# Tuning a nanobody against a LAGLIDADG homing endonuclease

The target is a homing endonuclease LAGLIDADG domain-containing protein from the Parcubacteria group.

Target sequence: MKHSSIIMNDVTSPLSEDFIAGLVAGEGSFMWIKQNGTEIPVFQLKMHANERPLFEMIKSKIGLKEKIHEYNHQGRNYVLLLVRKRLVIEQIIIPFFDNRLFGLKKEQFVVWKTHFFELKPYFRYKK

Starting nanobody, numbered sequentially along the chain: EVQLQASGGGFVQPGGSLRLSCAASGSTDGVVAIGWFRQAPGKEREFVSAIGVRFSGASYYADSVKGRFTISRDNSKNTVYLQMNSLRAEDTATYYCAPIRIVDGELEYDYWGQGTQVTVSS

Structure prediction before any mutation:
Amino acid sequence: MKHSSIIMNDVTSPLSEDFIAGLVAGEGSFMWIKQNGTEIPVFQLKMHANERPLFEMIKSKIGLKEKIHEYNHQGRNYVLLLVRKRLVIEQIIIPFFDNRLFGLKKEQFVVWKTHFFELKPYFRYKK
Amino acid sequence: EVQLQASGGGFVQPGGSLRLSCAASGSTDGVVAIGWFRQAPGKEREFVSAIGVRFSGASYYADSVKGRFTISRDNSKNTVYLQMNSLRAEDTATYYCAPIRIVDGELEYDYWGQGTQVTVSS
Repeated sequence: MKHSSIIMNDVTSPLSEDFIAGLVAGEGSFMWIKQNGTEIPVFQLKMHANERPLFEMIKSKIGLKEKIHEYNHQGRNYVLLLVRKRLVIEQIIIPFFDNRLFGLKKEQFVVWKTHFFELKPYFRYKK
Repeated sequence: EVQLQASGGGFVQPGGSLRLSCAASGSTDGVVAIGWFRQAPGKEREFVSAIGVRFSGASYYADSVKGRFTISRDNSKNTVYLQMNSLRAEDTATYYCAPIRIVDGELEYDYWGQGTQVTVSS
């Protein structure tokens, strides 16, 4: 019935995709870091460490396998989800957030996505 | 296990058009895209086009087909299409569709069934 019926990885989690998009609009970042002259794209979500169960639900819902990191900073415990693998960004992160963000976060995302594709997409077929 | 069925091949004159279909069924665990590949007699199998199937996924094309071929999906029918316009003799090949996964940071794909023959000849 839905226009998205060719969903090759059907996730039955009760967590909605719109909830994830809203959370990321408030708590997430689409950014670039430089390491040894190389620009690395990063999607980041950071919240209080008590939100680790929520981060596991998000990973399951959108199909991420990145490790959740926990750290302390200035007496506060945080959980951090980082996506830096170009194939995961291209095939999961970008398709998920397309048309789901609004306002300033949409502008941040669009600029980030545009630059990502200017660096020539990694999506190349071998074997 | 995902099952992909390619169809829609045939005989066409140069400059003509064909539409290939790739119908999906079964388990889609881990699949990020569906790709079209082709193999002509005496040549290596080559990538033609792919479309991401997660969320709003993007379309991809080999340089040799850009501007002539269009990939699309119809989510209500679990089917991916390859619209082939301005066909040339060099497009003659058996066309296959395959699921594409990310495994250990790399794209992985298999051919899951019979291809469909496209023959472009005057």

Every structure and binding outcome here is computed rather than measured.

## Trial 1

Problem: What does I34F do in the binder's CDR1?

Solution: The larger, aromatic side chain is predicted to be damaging. Neither design docks convincingly, so contacts cannot say why. The starting design remains the parent, the best so far.

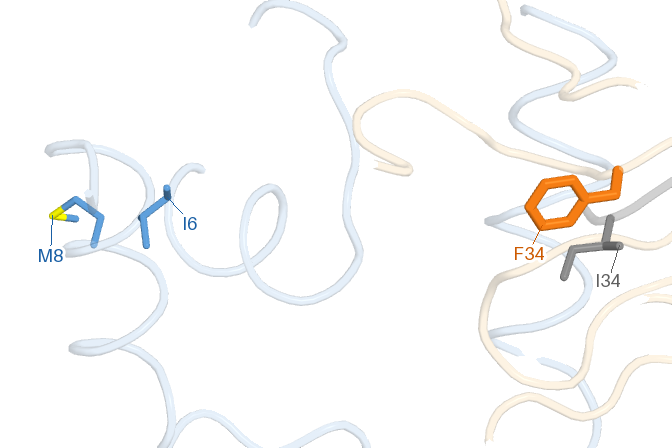
Binder mutation I34F, with the old side chain gray, the new one orange and target residues I6 and M8 blue. Throughout, dashed lines are the polar contacts of just the one model drawn; some don't hold up in repeat predictions, and the text doesn't count them.

## Trial 2

Problem: How does D29F/G30D/E108R fare?

Solution: It is predicted to bind worse. CDR1 gains a ring and shifts a negative charge, while a CDR3 charge reverses, but no reliable pose explains the loss.

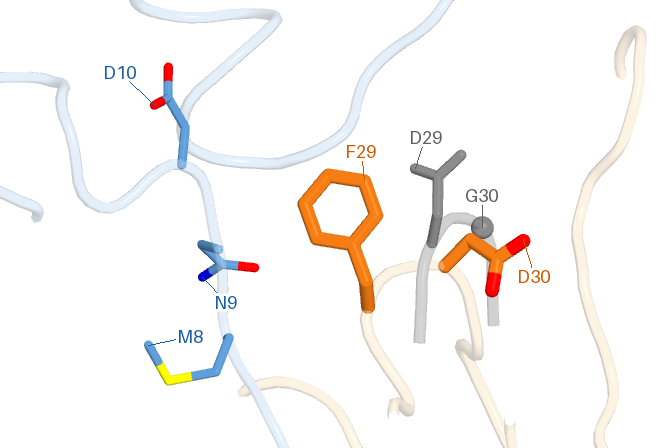
Binder mutations D29F/G30D with target M8, N9 and D10.

## Trial 3

Problem: What happens when F55Y adds a hydroxyl to CDR2?

Solution: This is expected to reduce affinity. The ring becomes more polar, though its place on the target is uncertain.

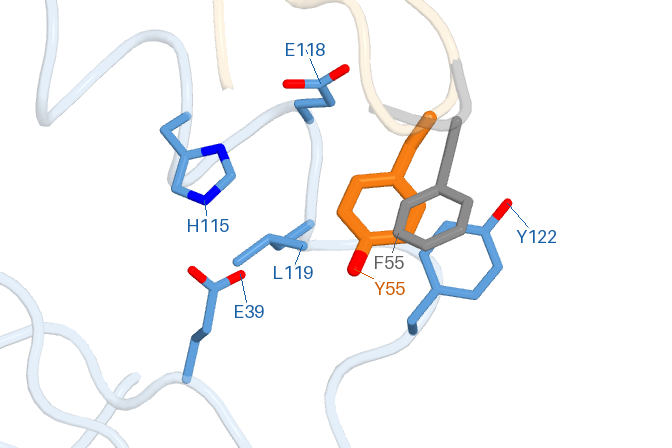
F55Y, with the old binder overlaid on the new pose, and target E39, H115, E118, L119 and Y122.

## Trial 4

Problem: What comes of trimming CDR2 with V53A?

Solution: The mutation is expected to hurt. Alanine offers less hydrophobic surface, but no particular lost contact can be identified.

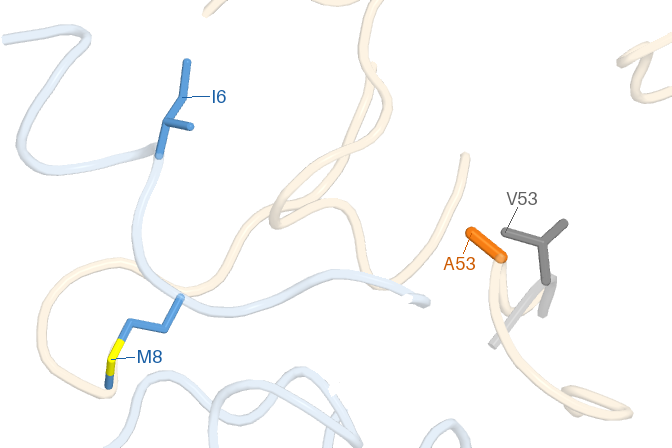
Binder mutation V53A with target I6 and M8.

## Trial 5

Problem: How does T28L/S56T/I100Y, with one mutation per CDR, compare?

Solution: The combination is predicted to be damaging. All three side chains grow, and the binder still finds no dependable position.

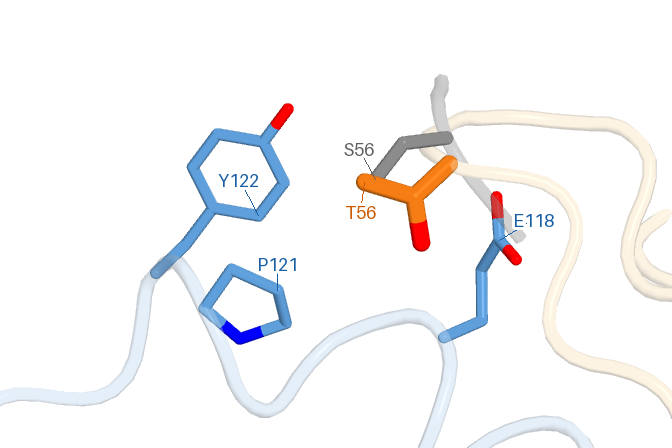
S56T, with the old binder overlaid on the new pose, and target E118, P121 and Y122.

## Trial 6

Problem: What about D29F/A33S/E108R?

Solution: This design is predicted to bind worse, and its docking stays uncertain. It shares D29F/E108R with trial 2, but neither mutation is tested alone.

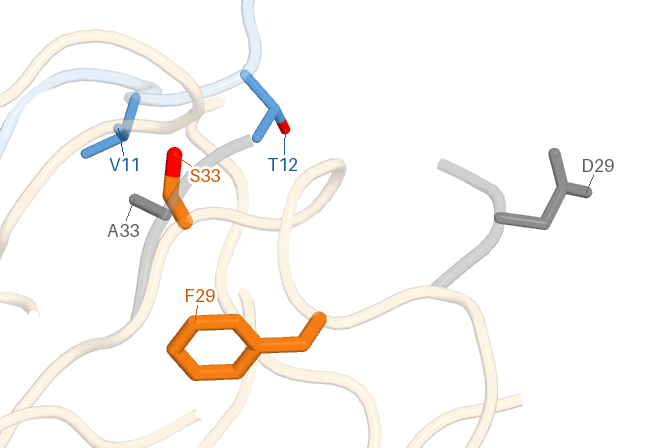
D29F/A33S, with the old binder overlaid on the new pose, and target V11 and T12.

## Trial 7

Problem: Does T28F in CDR1 make a difference?

Solution: It is expected to reduce affinity. As in trial 5, a hydrophobic residue replaces the binder's polar T28, with no trustworthy contacts to interpret.

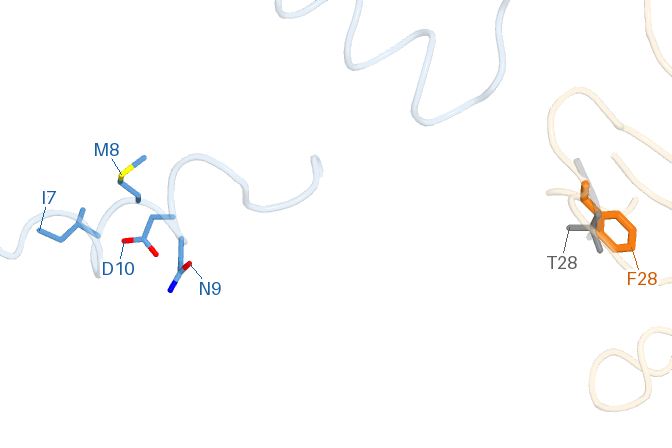
Binder mutation T28F with target I7, M8, N9 and D10.

## Trial 8

Problem: What follows from reshaping CDR2 with A50L/V53W/F55Q?

Solution: Worse binding is predicted. Two positions gain bulk and a third trades its ring for an amide, but the pose is too doubtful to suggest a cause.

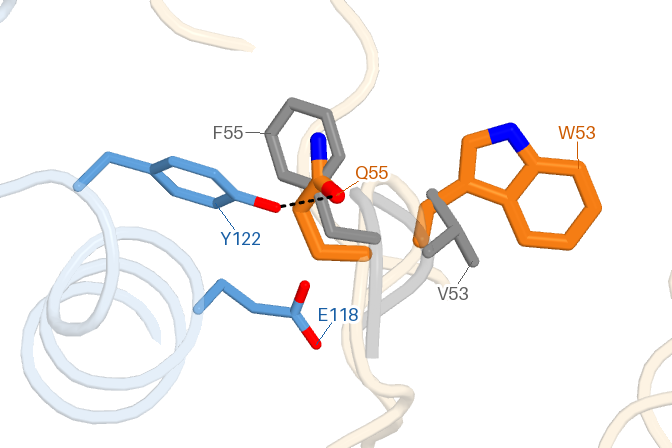
V53W/F55Q, with the old binder overlaid on the new pose, and target E118 and Y122.

## Trial 9

Problem: How does the binder respond to G30P/G57K?

Solution: The pair is predicted to be tolerated, with little change. Neither the rigid proline in CDR1 nor the charged lysine in CDR2 engages the target consistently, which may be why. The starting design stays the parent.

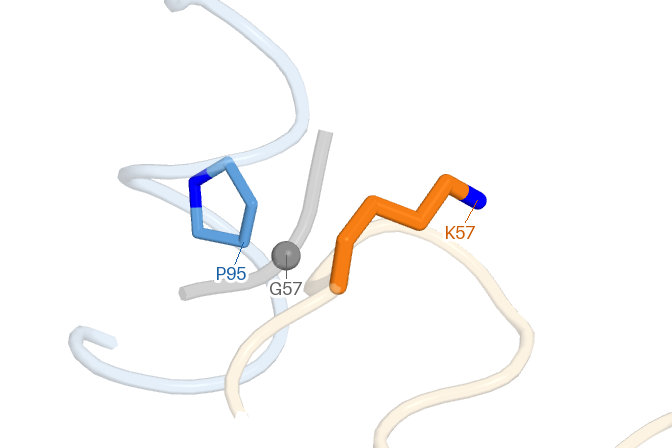
Binder mutation G57K with target P95.

## Trial 10

Problem: What is the effect of V32A in CDR1?

Solution: Shortening this side chain is expected to hurt. With neither version reliably placed, the reason remains open.

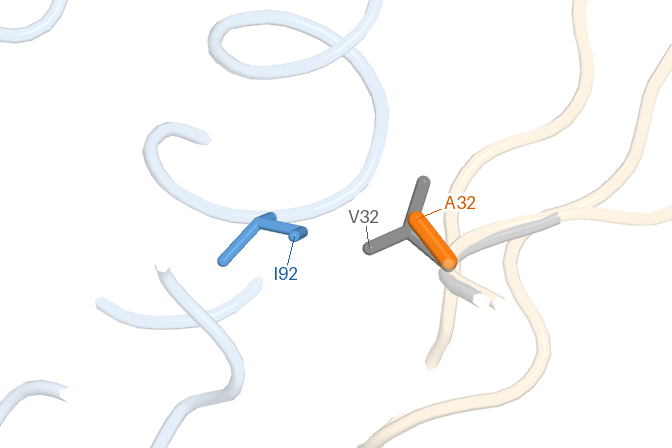
V32A, with the old binder overlaid on the new pose, and target I92.

## Trial 11

Problem: Where does D29P/G30R/L107F lead?

Solution: It is predicted to be damaging. CDR1 becomes more positive and probably stiffer, and CDR3 gains a ring, but there is no credible interface in which to judge them.

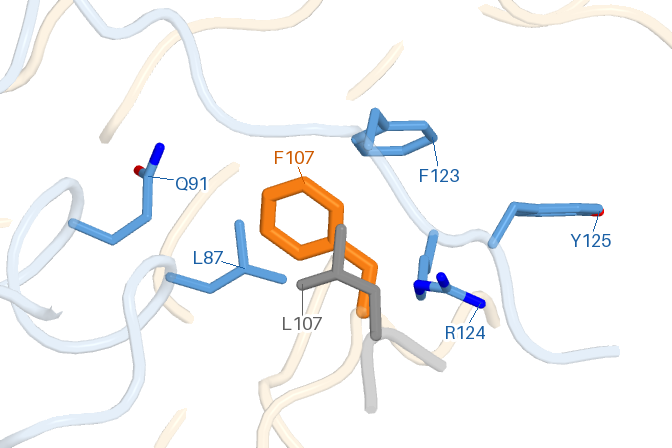
Binder mutation L107F with target L87, Q91, F123, R124 and Y125.

## Trial 12

Problem: How does V31I/V53I/A58R fare?

Solution: It is predicted to bind better and becomes the parent. Where the starting design has no reliable pose, R58 in the binder's CDR2 now rests against F117 on a target helix. Arginine's long chain and flat, charged tip suit an aromatic partner.

The binder's I31 and I53 make no consistent target contact. R58 is therefore a plausible contributor, but the gain belongs to all three together.

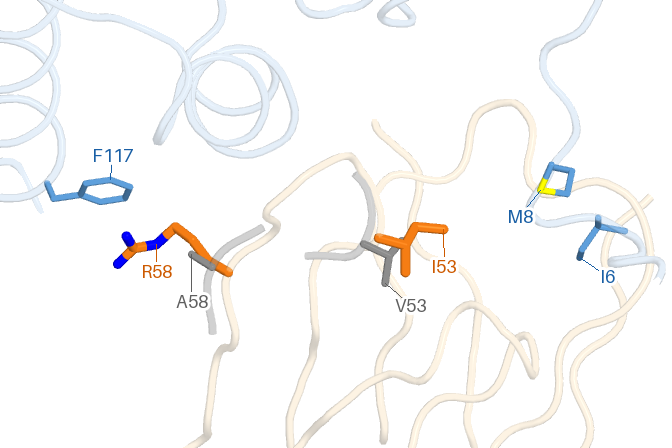
Binder mutations V53I/A58R with target I6, M8 and F117.

## Trial 13

Problem: What does G30D/I31V do in CDR1?

Solution: The pair is expected to help and is carried forward. The binder's G30 has no stable partner, whereas D30 grazes K65 in a target loop, suggesting an attraction between opposite charges. Binder position 31 returns to valine, still without a lasting contact.

Elsewhere, the binder's framework residue F37 comes to lie against target Y125. The benefit may thus partly reflect a shift in how the whole nanobody sits.

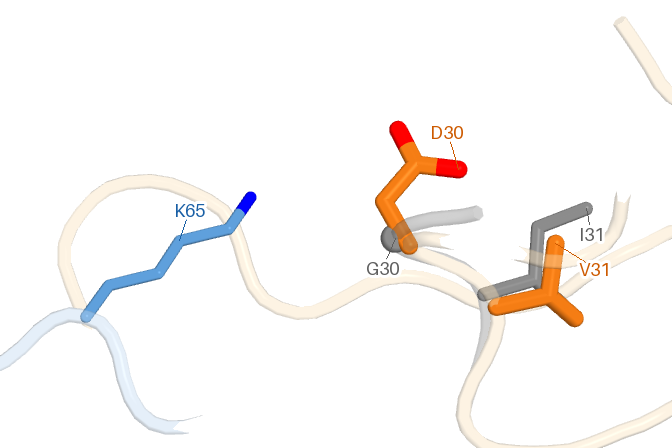
Binder mutations G30D/I31V with target K65.

## Trial 14

Problem: What happens with A33Q in CDR1?

Solution: It is expected to enhance affinity greatly, making this the new parent. The binder's A33 only brushes target Q91 and F123. Q33 instead nestles against target Q91 and Y125 and hydrogen-bonds to both. Glutamine seems to supply the reach and polar tip that alanine lacks.

The effect spreads to the binder's CDR3, where L107 and Y109 gain main-chain hydrogen bonds with the backbone of target K126. These gains apparently outweigh two losses: binder A50 leaves target F123, and binder S56 gives up its hydrogen bond to target D98.

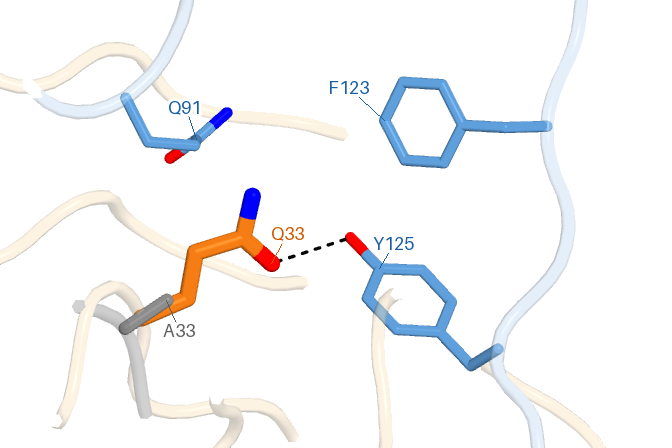
Binder mutation A33Q with target Q91, F123 and Y125.

## Trial 15

Problem: How does V32Y/R58E/L107Y, spanning all three CDRs, compare?

Solution: It is predicted to bind far worse, so the parent stands. Binder Y32 keeps valine's contact with target Q91 and adds I92. Binder E58 still lies against target F117 and forms a salt bridge with K113, but it also brings a negative charge near the target's acidic D98.

Binder Y107 retains leucine's contacts with target L87, F123 and Y125 and adds R124, yet loses the backbone hydrogen bond to K126. Binder Y109 loses its matching bond, and Q33 no longer hydrogen-bonds to target Q91 or presses against Y125. Bulkier rings or charge repulsion may dislodge this network, though no single mutation can be blamed.

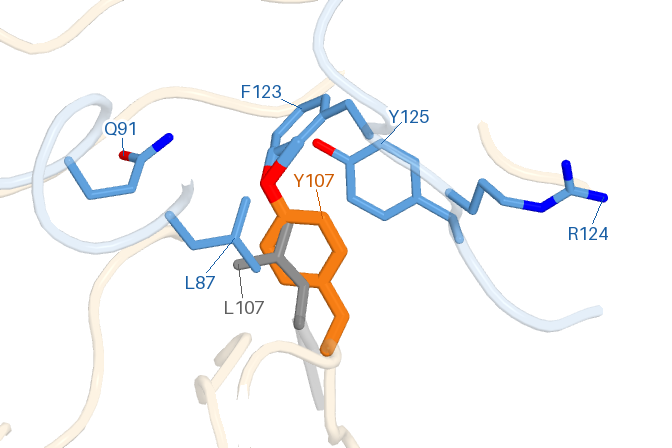
Binder mutation L107Y with target L87, Q91, F123, R124 and Y125.

## What this target wants

The best design comes from trial 14. It carries G30D/A33Q/V53I/A58R and is predicted to bind far better than the start, with a confidently modelled interface.

Final sequence: EVQLQASGGGFVQPGGSLRLSCAASGSTDDVVQIGWFRQAPGKEREFVSAIGIRFSGRSYYADSVKGRFTISRDNSKNTVYLQMNSLRAEDTATYYCAPIRIVDGELEYDYWGQGTQVTVSS

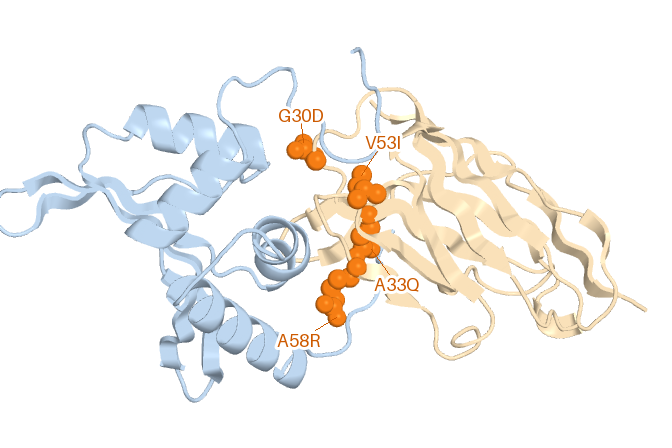
The final complex, with the target pale blue, the binder pale orange and side chains that differ from the start as orange spheres.

The predictions favor a binder that grips both the target helix bearing Q91 and the tail from F123 to K127. The clearest evidence is for glutamine at binder position 33, hydrogen-bonding to both regions. The binder's F37, F47, I100, L107 and Y109 give target Y125 hydrophobic surroundings, while L107 and Y109 pair with the tail's backbone.

Support is less direct for aspartate at binder position 30, which ends up salt-bridged to target K65, isoleucine at 53, which ends up against target I6, and arginine at 58 on target F117. Phenylalanine appears to suit binder position 55, where it meets target E17, I62, P95 and F96.

The predictions argue against shrinking binder V32 or V53 to alanine, and against T28F, I34F and F55Y. They strongly disfavor combining tyrosines at 32 and 107 with glutamate at 58, where added contacts come at the expense of the central hydrogen bonds.